The starting design was an antibody Fv modelled against a largely helical face of stage II sporulation protein AA, the anti-sigma F factor antagonist, from Clostridiaceae. All structures and binding effects described here were computed, not measured.

Target sequence: MNYIIQEKQLTFYLAQNPTATNVNTFLQYMYQVLDSKELINEVIIDFDEVQYVDSTGITFLIGLYRHLARGDRKMRITNAKKEIMDLFEIVNLTELFQVNK

Starting design: VH: EVQLQESGPSLVKPSQTLSLTCSVTGDSVNSRQWSWIRKFPGNKLEYMGYILSSGRTYYHPSLKSRISITRDTSKNQYYLQLNSVTTEDTATYYCARGGLEYWGQGTSVTVSS VL: DIVLTQSPATLSVTPGDSVSLSCRASQSVLVLLHWYQQKSHESPRLLIKYMSILQSGIPSRFSGSGSGTDFTLSINSVETEDFGMYFCQQGTTNTYTFGGGTKLEIK

A model of the two together, with the target as the first chain:
């Protein structure tokens, strides 16, 4: 997973679908990167390479949102495919953070 | 500030179609998920269905043969149509935005002859 | 359909008491369990999303906890404004459903 920092924004680029086999590794890596970046106030997760999200992936995103909110950091998602955007609306993640905006 | 308001008939005869309108201000009906919920006498809530920002709709299976949810972006409204109503459809009907943090005030509908 | 069973059906308390309201799902709803308050002649008000995320403007005496099938809404030191109906709702892709509600009333 690559990341880019632009001013106070950090963008993570997901290279794989978030699943039970990798979400814990993703979270550990994201937390390590963010812990050393005190000036970051917005985290963007790029979904361009993500084809689907399962229940573990949904729980991962909610957990990440809660962690970021405790640090007064905003979260949003970019480049989610249409089917994933529909899923995020159905489970109401779009009411917690912006998706594709 | 997002506001929703239901409108439509308060009395409908059995076998007719119930048609309700939700008027939305402070947000766009094509940018969010929008829902219809009803509360029966006895305080039981039923989630009827929703329309996504894409226009795709989802309905409660028990209603799927009778329900339609549509929207009109030029009026910033979305609609409930419930066909072939019976007295068991007597309820207070609510419109609500996506995660159900914004609700209309509700409109009481009685189905009786 | 995922059935949500709320207990107790009615809970009579005095202001200042602390209470717990239960919601049990017939199958796992993950953390996709939400809590609403509805007072007489009002629309439902969202209190908690995703099991434990307190909504803006909701007093901190409200909290939520649980896991997959067993969920609890807690109110520390009930105030007179808290009396009314409380509903849980599951928001999975398996058709949204509500619990039957718990009435919180003054003793």
């Amino acid at each position: 997973m690559n990341y880019i920092i632009q001013e106070k924004q950090l963008t993570f680029y997901l290279a794989q679908n978030p699943t039970a086999t990798n979400v814990n590794t993703f979270l550990q890596y994201m937390y390590q990167v963010l812990d050393s970046k005190e000036l970051i106030n917005e985290v963007i997760i790029d979904f361009d390479e993500v084809q689907y999200v399962d229940s573990t992936g949904i729980t991962f995103l909610i957990g990440l949102y809660r962690h970021l909110a405790r640090g007064d950091r905003k979260m949003r998602i970019t480049n989610a495919k249409k089917e994933i955007m529909d899923l995020f609306e159905i489970v109401n993640l779009t009411e917690l953070f912006q998706v594709n905006k | 500030e997002v506001q929703l308001q239901e409108s439509g008939p308060s009395l409908v005869k059995p076998s007719q179609t119930l048609s309700l309108t939700c008027s939305v201000t402070g947000d766009s009906v094509n940018s969010r998920q929008w829902s219809w919920i009803r509360k029966f006498p006895g305080n039981k809530l039923e989630y009827m269905g929703y329309i996504l920002s894409s226009g795709r709709t989802y309905y409660h299976p028990s209603l799927k043969s009778r329900i339609s949810i549509t929207r009109d972006t030029s009026k910033n409204q979305y609609y409930l149509q419930l066909n072939s109503v019976t007295t068991e459809d007597t309820a207070t009907y609510y419109c609500a935005r996506g995660g159900l943090e914004y609700w209309g005030q509700g409109t009481s509908v009685t189905v009786s002859s | 359909d995922i059935v949500l069973t709320q207990s107790p059906a009615t809970l009579s308390v005095t202001p200042g008491d602390s209470v717990s309201l239960s919601c049990r799902a017939s199958q796992s709803v993950l953390v996709l369990l939400h809590w609403y308050q509805q007072k007489s002649h009002e629309s439902p008000r969202l209190l908690i999303k995703y099991m434990s995320i307190l909504q803006s403007g909701i007093p901190s005496r409200f909290s939520g906890s649980g896991s997959g099938t067993d969920f609890t809404l807690s109110i520390n030191s009930v105030e007179t404004e808290d009396f009314g109906m409380y509903f849980c709702q599951q928001g999975t892709t398996n058709t949204y459903t509500f619990g039957g509600g718990t009435k919180l009333e003054i003793k």

Residues are numbered sequentially along each chain, and those of the antibody are marked heavy or light.

Heavy Tyr50, Leu52 and Tyr58 gathered with light Tyr96 around target Ile90. Heavy Arg56 formed a salt bridge with target Asp86, while heavy Arg32 and Arg97 paired with target Glu95. Light Tyr50 lay against target Ile62 and Leu96 and hydrogen-bonded to the target backbone from Val91 to Leu93. Each new design was compared with the template, meaning the best design so far.

## Design 1: heavy 53 and 58

Aspartate in place of heavy Ser53, with isoleucine in place of heavy Tyr58, was predicted to be severely damaging. The serine had hydrogen-bonded to target Glu89, and the tyrosine had rested on target Ile90. The mutant could not be placed reliably, so repulsion between the new aspartate and that glutamate is only a plausible explanation.

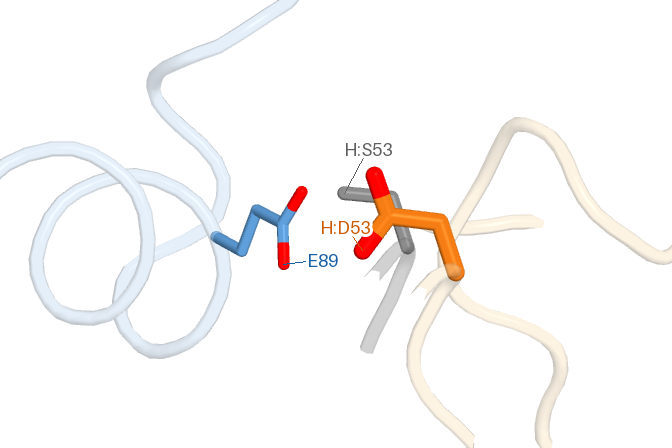
Aspartate (orange) in place of heavy Ser53 (gray), with target Glu89 (blue). Each close-up shows one of several predicted models, with close polar atoms joined by dashes; only those that persist from model to model count as bonds in the text.

## Design 2: heavy 54 and 97

With threonine in place of heavy Ser54 and lysine in place of heavy Arg97, the design ranked far worse. The original residues had supplied a hydrogen bond to target Asp86 and a salt bridge to target Glu95, respectively. No dependable pose emerged to explain why such conservative mutations cost so much.

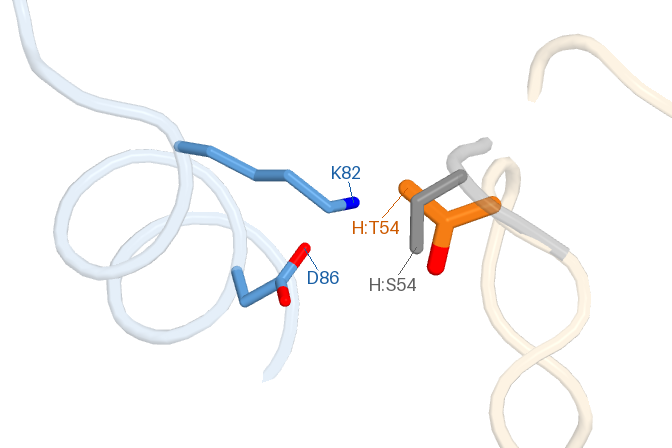
Threonine in place of heavy Ser54, with target Lys82 and Asp86.

## Design 3: heavy 54, light 30

Arginine in place of heavy Ser54 and alanine in place of light Leu30 improved predicted binding. The hydrogen bond to target Asp86 became a salt bridge, and the arginine also lay along target Lys82 despite their like charges. The alanine only grazed target Ser55, where the leucine had packed. The new charge pair may have outweighed these costs, and both mutations entered the template.

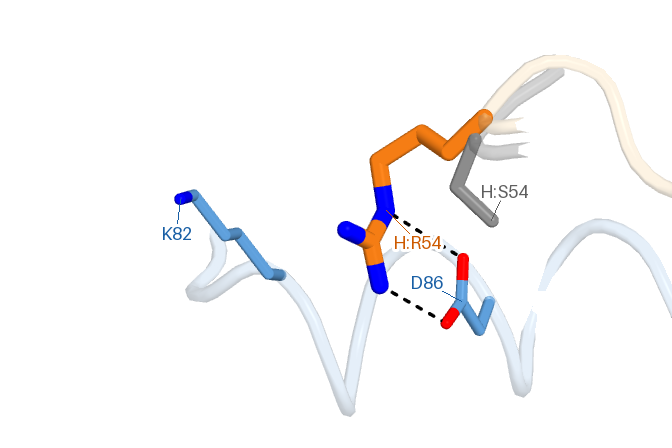
Arginine in place of heavy Ser54, with target Lys82 and Asp86.

## Design 4: heavy 32 and 56

Histidine in place of heavy Arg32 and lysine in place of heavy Arg56 were together predicted to be harmful. The histidine offered target Glu95 a hydrogen bond instead of a salt bridge, and the lysine scarcely reached target Asp86, losing that bridge too. Histidine is mostly uncharged at neutral pH, which probably made it a poorer partner for glutamate.

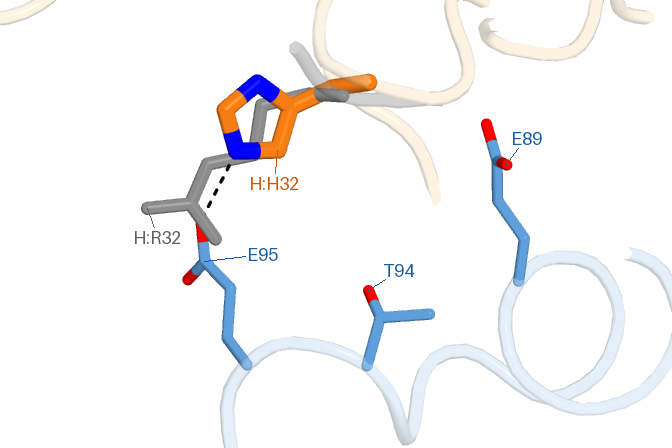
Histidine in place of heavy Arg32, with target Glu89, Thr94 and Glu95.

## Design 5: heavy 99, light 96

Aspartate in place of heavy Gly99 and phenylalanine in place of light Tyr96 sharply reduced predicted binding. Phenylalanine still touched target Ile90 but lacked the hydroxyl that had bonded to its backbone. The aspartate gained contact with target Asn92, yet the salt bridge from heavy Arg97 to target Glu95 disappeared. Extra negative charge may have been unwelcome near that glutamate.

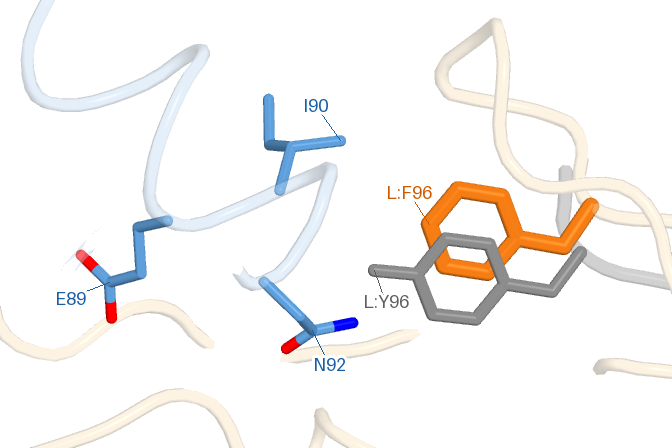
Phenylalanine in place of light Tyr96, with target Glu89, Ile90 and Asn92.

## Design 6: heavy 52, light 32

Aspartate in place of heavy Leu52, paired with methionine in place of light Leu32, was predicted to destabilize the complex greatly. The heavy-chain leucine had covered target Asp86, Glu89 and Ile90, and the light-chain leucine had met target Val91. The new arrangement was uncertain, but a carboxylate beside two target acids was a likely liability.

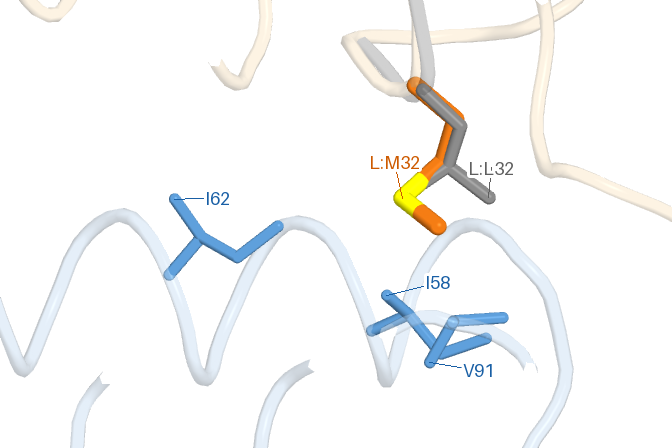
Methionine in place of light Leu32, overlaid on the template's pose, with target Ile58, Ile62 and Val91.

## Design 7: heavy 54, light 93

Tryptophan in place of heavy Arg54 and valine in place of light Thr93 were predicted to be tolerated, ranking about level with the template. Target Asp86 lost its salt bridges to heavy Arg54 and Arg56 but gained packing and a hydrogen bond from the tryptophan. The valine settled against target Ile90, which the threonine had only brushed. Gains and losses apparently cancelled, and the template was retained.

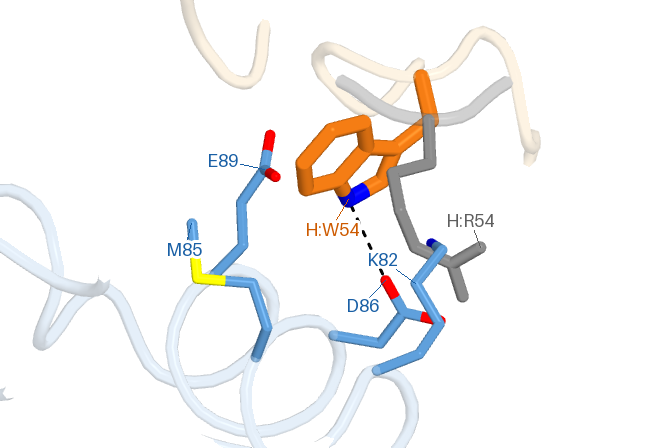
Tryptophan in place of heavy Arg54, with target Lys82, Met85, Asp86 and Glu89.

## Design 8: heavy 52 and 53, light 32 and 50

This design put arginine in place of heavy Leu52, tyrosine in place of heavy Ser53, isoleucine in place of light Leu32 and leucine in place of light Tyr50. It ranked far worse, with no trustworthy pose. Leucine could not reproduce the hydroxyl bonding of light Tyr50 to the target backbone, and a bulky ring may not have fitted where heavy Ser53 had met target Glu89.

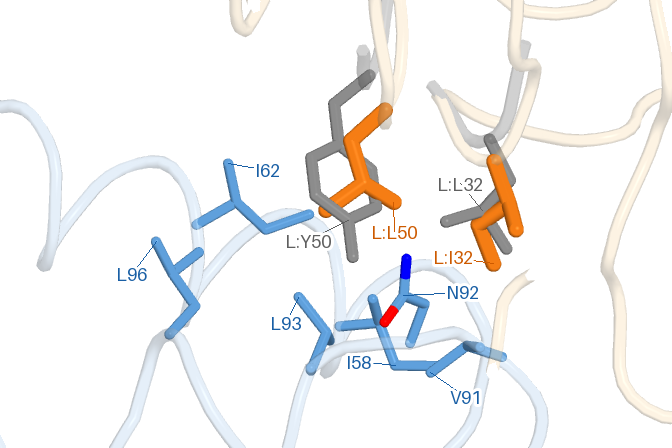
Leucine in place of light Tyr50 and isoleucine in place of light Leu32, with target Ile62, Val91 and Leu96.

## Design 9: heavy 56 and 99

With aspartate in place of heavy Arg56 and asparagine in place of heavy Gly99, predicted binding was reduced. The charge reversal removed a salt bridge to target Asp86 and left no lasting contact there, while heavy Tyr50 slipped off target Ile90. The asparagine added a backbone hydrogen bond with target Asn92, seemingly too little to compensate.

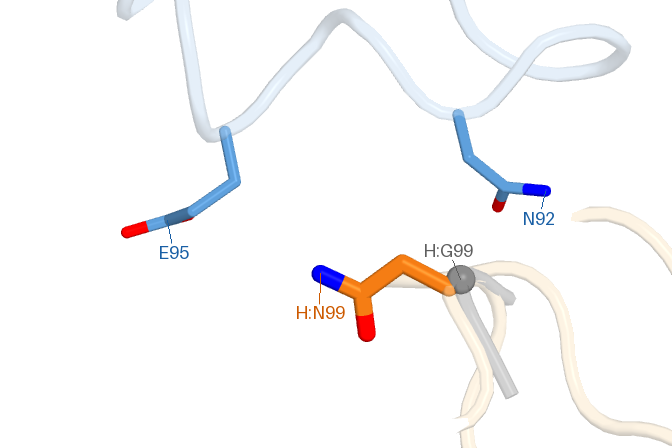
Asparagine in place of heavy Gly99, with target Asn92 and Glu95.

## Design 10: heavy 32, 52 and 97, light 31

Tyrosines in place of heavy Arg32, heavy Leu52 and light Val31, plus lysine in place of heavy Arg97, were predicted to be very harmful. Both arginines had paired with target Glu95, and the leucine had fitted against target Ile90. Lost charge pairing and crowding by the rings are possible causes, though the modelled complex was too uncertain to tell.

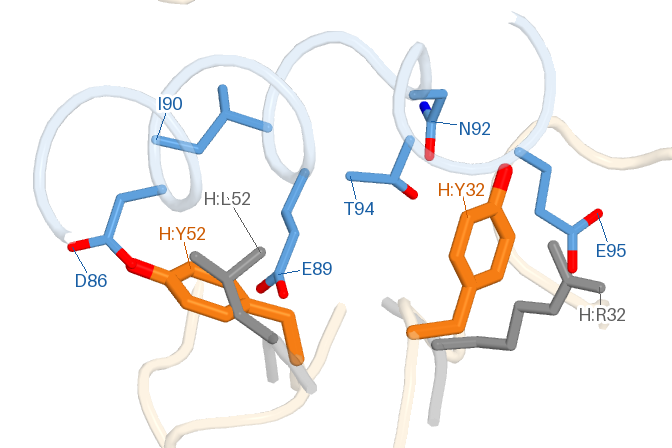
Tyrosines in place of heavy Leu52 and Arg32, with target Asp86, Glu89, Ile90 and Glu95.

## Design 11: heavy 33, 56 and 58, light 52

Lysines in place of heavy Gln33 and Arg56, glycine in place of heavy Tyr58 and aspartate in place of light Ser52 were predicted to be advantageous. All four were carried into the template.

Heavy Lys33 kept the glutamine's hydrogen bond to target Asn92 and added bonds with target Glu89 and the backbone of target Ile90. Light Asp52 turned a hydrogen bond with target Arg66 into a salt bridge. Heavy Lys56 gave up the bridge to target Asp86, while heavy position 58 had no stable contact before or after. Better charge matching at heavy 33 and light 52 probably drove the gain, although neither was tested alone.

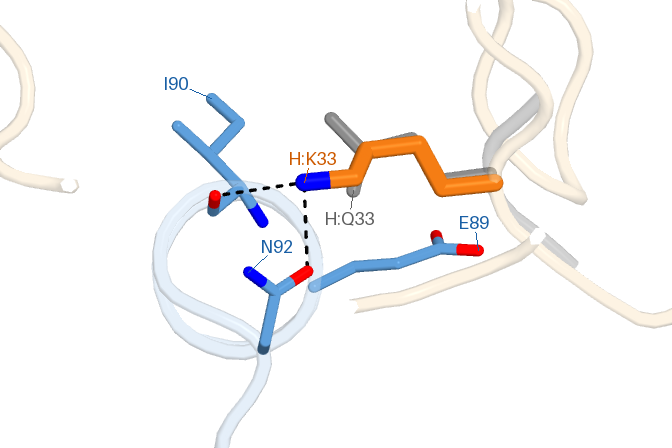
Lysine in place of heavy Gln33, with target Glu89, Ile90 and Asn92.

## Design 12: heavy 32 and 97, light 50 and 52

Asparagines in place of heavy Arg32 and Arg97, serine in place of light Tyr50 and lysine in place of light Asp52 greatly reduced predicted binding. Salt bridges to target Glu95 and Arg66 vanished, and the lysine set a positive charge against the latter. The small serine lost the tyrosine's backbone hydrogen bonds and nearly all its hydrophobic contact, probably compounding the damage.

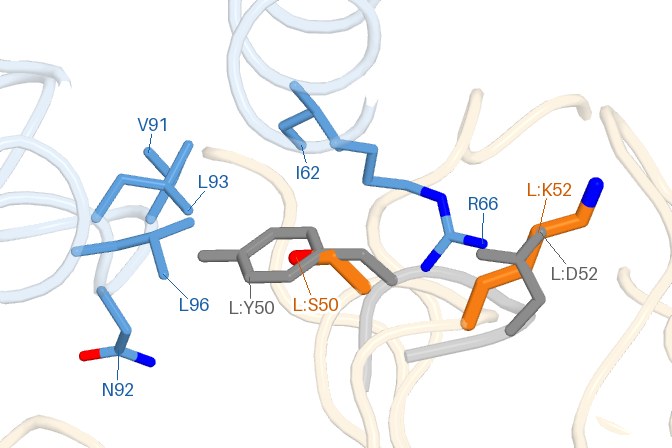
Serine in place of light Tyr50 and lysine in place of light Asp52, with target Ile62, Arg66 and Leu93.

## Design 13: heavy 32, light 96

Carrying histidine in place of heavy Arg32 and phenylalanine in place of light Tyr96, this design ranked worse. The salt bridge to target Glu95 faded to a glancing contact. Phenylalanine leaned on target Ile90 but lost the hydrogen bonds to that residue's backbone and to target Asn92, suggesting that ring packing did not replace the polar contacts.

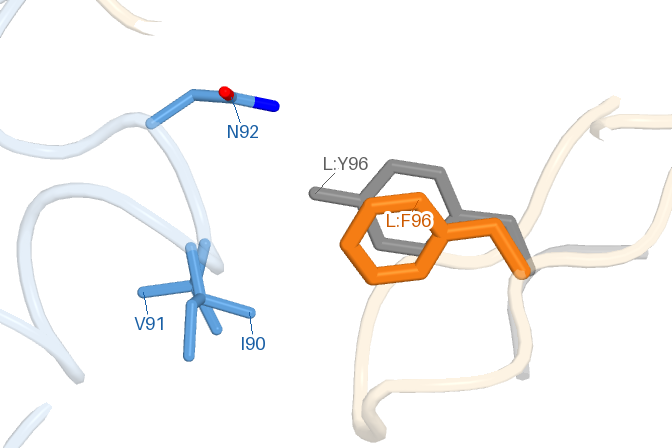
Phenylalanine in place of light Tyr96, with target Ile90, Val91 and Asn92.

## Design 14: heavy 32 and 50, light 92 and 96

Leucine in place of heavy Arg32, methionine in place of heavy Tyr50, tryptophan in place of light Thr92 and valine in place of light Tyr96 were predicted to destabilize the complex. Methionine preserved contact with target Ile90, and tryptophan spread over target Asp54, Ser55, Ile58 and Val91, well beyond the threonine's reach. That added surface apparently could not repay the lost salt bridge to target Glu95 and the hydrogen bonds of light Tyr96.

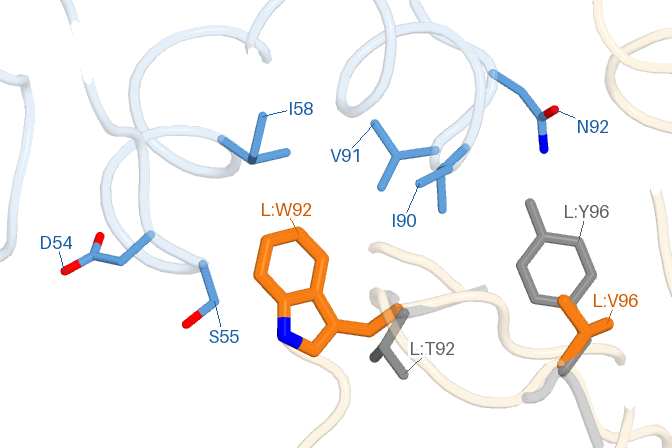
Tryptophan in place of light Thr92 and valine in place of light Tyr96, with target Ser55, Ile58, Ile90 and Asn92.

## Design 15: heavy 32, 50 and 54, light 53

Threonine in place of heavy Arg32, phenylalanine in place of heavy Tyr50, leucine in place of heavy Arg54 and asparagine in place of light Ile53 were predicted to be highly damaging. Phenylalanine still met target Ile90, but the salt bridges to target Glu95 and Asp86 were gone. The asparagine also abandoned the isoleucine's packing against target Tyr65 and Arg66, so losses on both chains probably contributed.

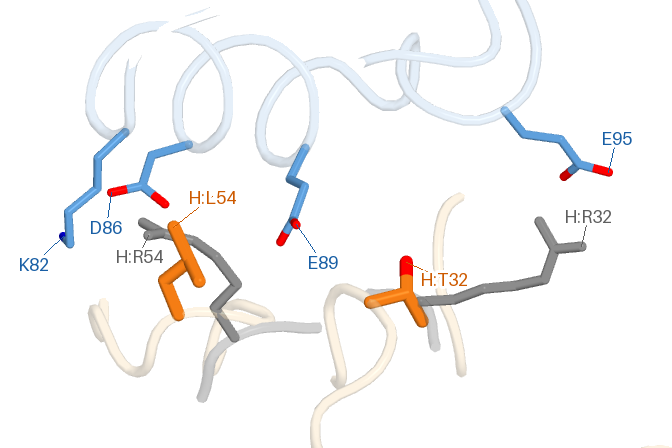
Leucine in place of heavy Arg54 and threonine in place of heavy Arg32, with target Lys82, Asp86, Glu89 and Glu95.

## Design 16: heavy 97, light 31, 49 and 96

Histidines in place of heavy Arg97 and light Val31, phenylalanine in place of light Lys49 and glutamate in place of light Tyr96 reduced predicted binding. Light His31 traded packing against target Thr59 and Ile62 for a hydrogen bond to target Arg66. Contacts at heavy 97 and light 49 changed little. The glutamate lost the tyrosine's bonds to target Ile90 and Asn92, a likely part of the cost.

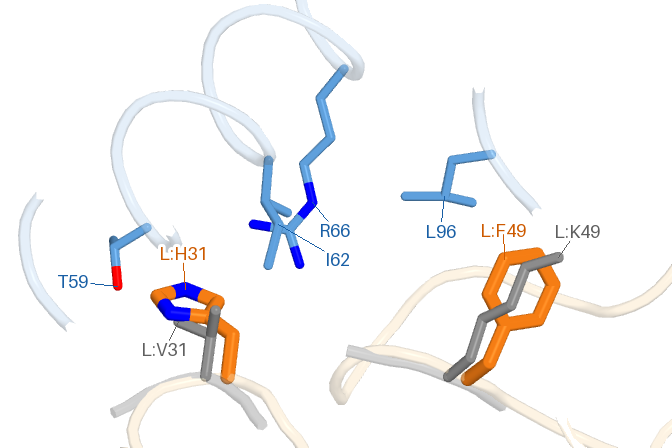
Histidine in place of light Val31 and phenylalanine in place of light Lys49, with target Thr59, Ile62, Arg66 and Leu96.

## Design 17: heavy 54, 56 and 58, light 94

With serine in place of heavy Arg54, arginine in place of heavy Lys56, tyrosine in place of heavy Gly58 and phenylalanine in place of light Asn94, the design ranked far worse. The salt bridge to target Asp86 moved from heavy 54 to heavy 56. The tyrosine packed against target Ile90, which the phenylalanine merely skimmed, and light Tyr96 lost its bond to target Asn92. These modest shifts did not explain so large a drop.

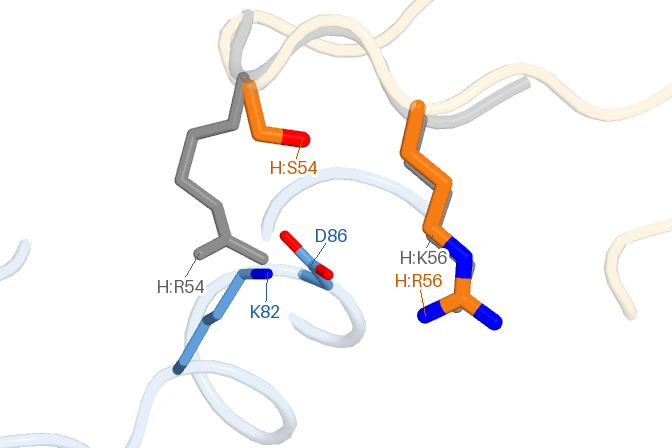
Serine in place of heavy Arg54 and arginine in place of heavy Lys56, with target Lys82 and Asp86.

## Design 18: heavy 54, 56 and 58, light 30

Serine in place of heavy Arg54, arginine in place of heavy Lys56, tyrosine in place of heavy Gly58 and serine in place of light Ala30 were predicted to be harmful. Light Ser30 gained a hydrogen bond to target Thr59. Again the bridge to target Asp86 moved to heavy 56, and light Tyr96 let go of target Asn92. The repeated pattern suggested that the shared heavy-chain mutations were unfavorable as a group.

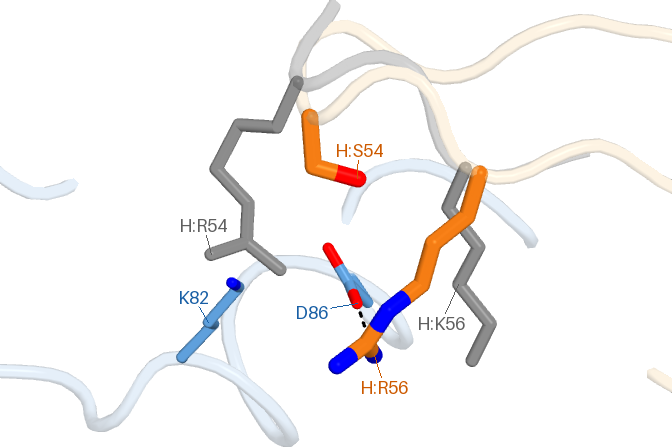
Serine in place of heavy Arg54 and arginine in place of heavy Lys56, beside target Lys82 and Asp86.

## The resulting design and its lessons

Design 11 was the best overall and ranked far better than the start. It carried heavy Lys33, Arg54, Lys56 and Gly58, together with light Ala30 and Asp52.

Final design: VH: EVQLQESGPSLVKPSQTLSLTCSVTGDSVNSRKWSWIRKFPGNKLEYMGYILSRGKTGYHPSLKSRISITRDTSKNQYYLQLNSVTTEDTATYYCARGGLEYWGQGTSVTVSS VL: DIVLTQSPATLSVTPGDSVSLSCRASQSVAVLLHWYQQKSHESPRLLIKYMDILQSGIPSRFSGSGSGTDFTLSINSVETEDFGMYFCQQGTTNTYTFGGGTKLEIK

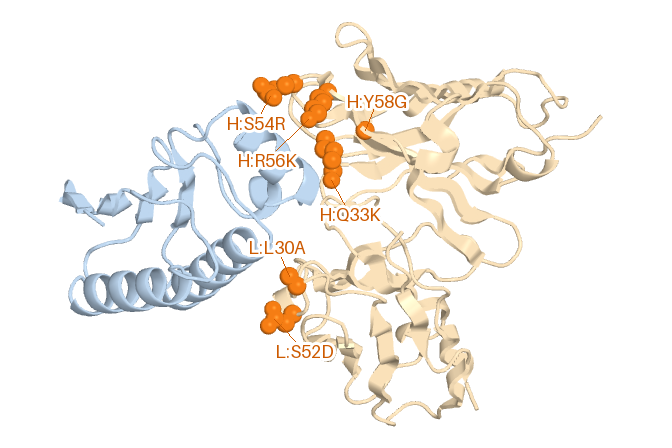
The whole final complex, with the target pale blue, the antibody pale orange and side chains that differ from the start as orange spheres.

Because mutations always came in groups, preferences at single positions remain inferences. The predictions favored a binder that held the target stretch from Ile90 to Leu93 through hydrogen bonds, using tyrosines at light 50 and 96 and lysine at heavy 33. Beside these, they favored hydrophobic leucine at heavy 52 over target Ile90, and small, polar serine at heavy 53 for target Glu89.

Around that center, they favored complementary charges: arginine at heavy 32 for target Glu95, and aspartate at light 52 for target Arg66. Heavy 54 appeared to suit a large side chain able to hydrogen-bond to target Asp86, whether arginine or tryptophan.

The predictions disfavored acidic residues at heavy 52, 53, 56 and 99, near the target's acidic patch. Every design that replaced heavy Arg32, Leu52, Arg97 or Gly99, or light Tyr50 or Tyr96, also ranked lower, even when it gained new contacts.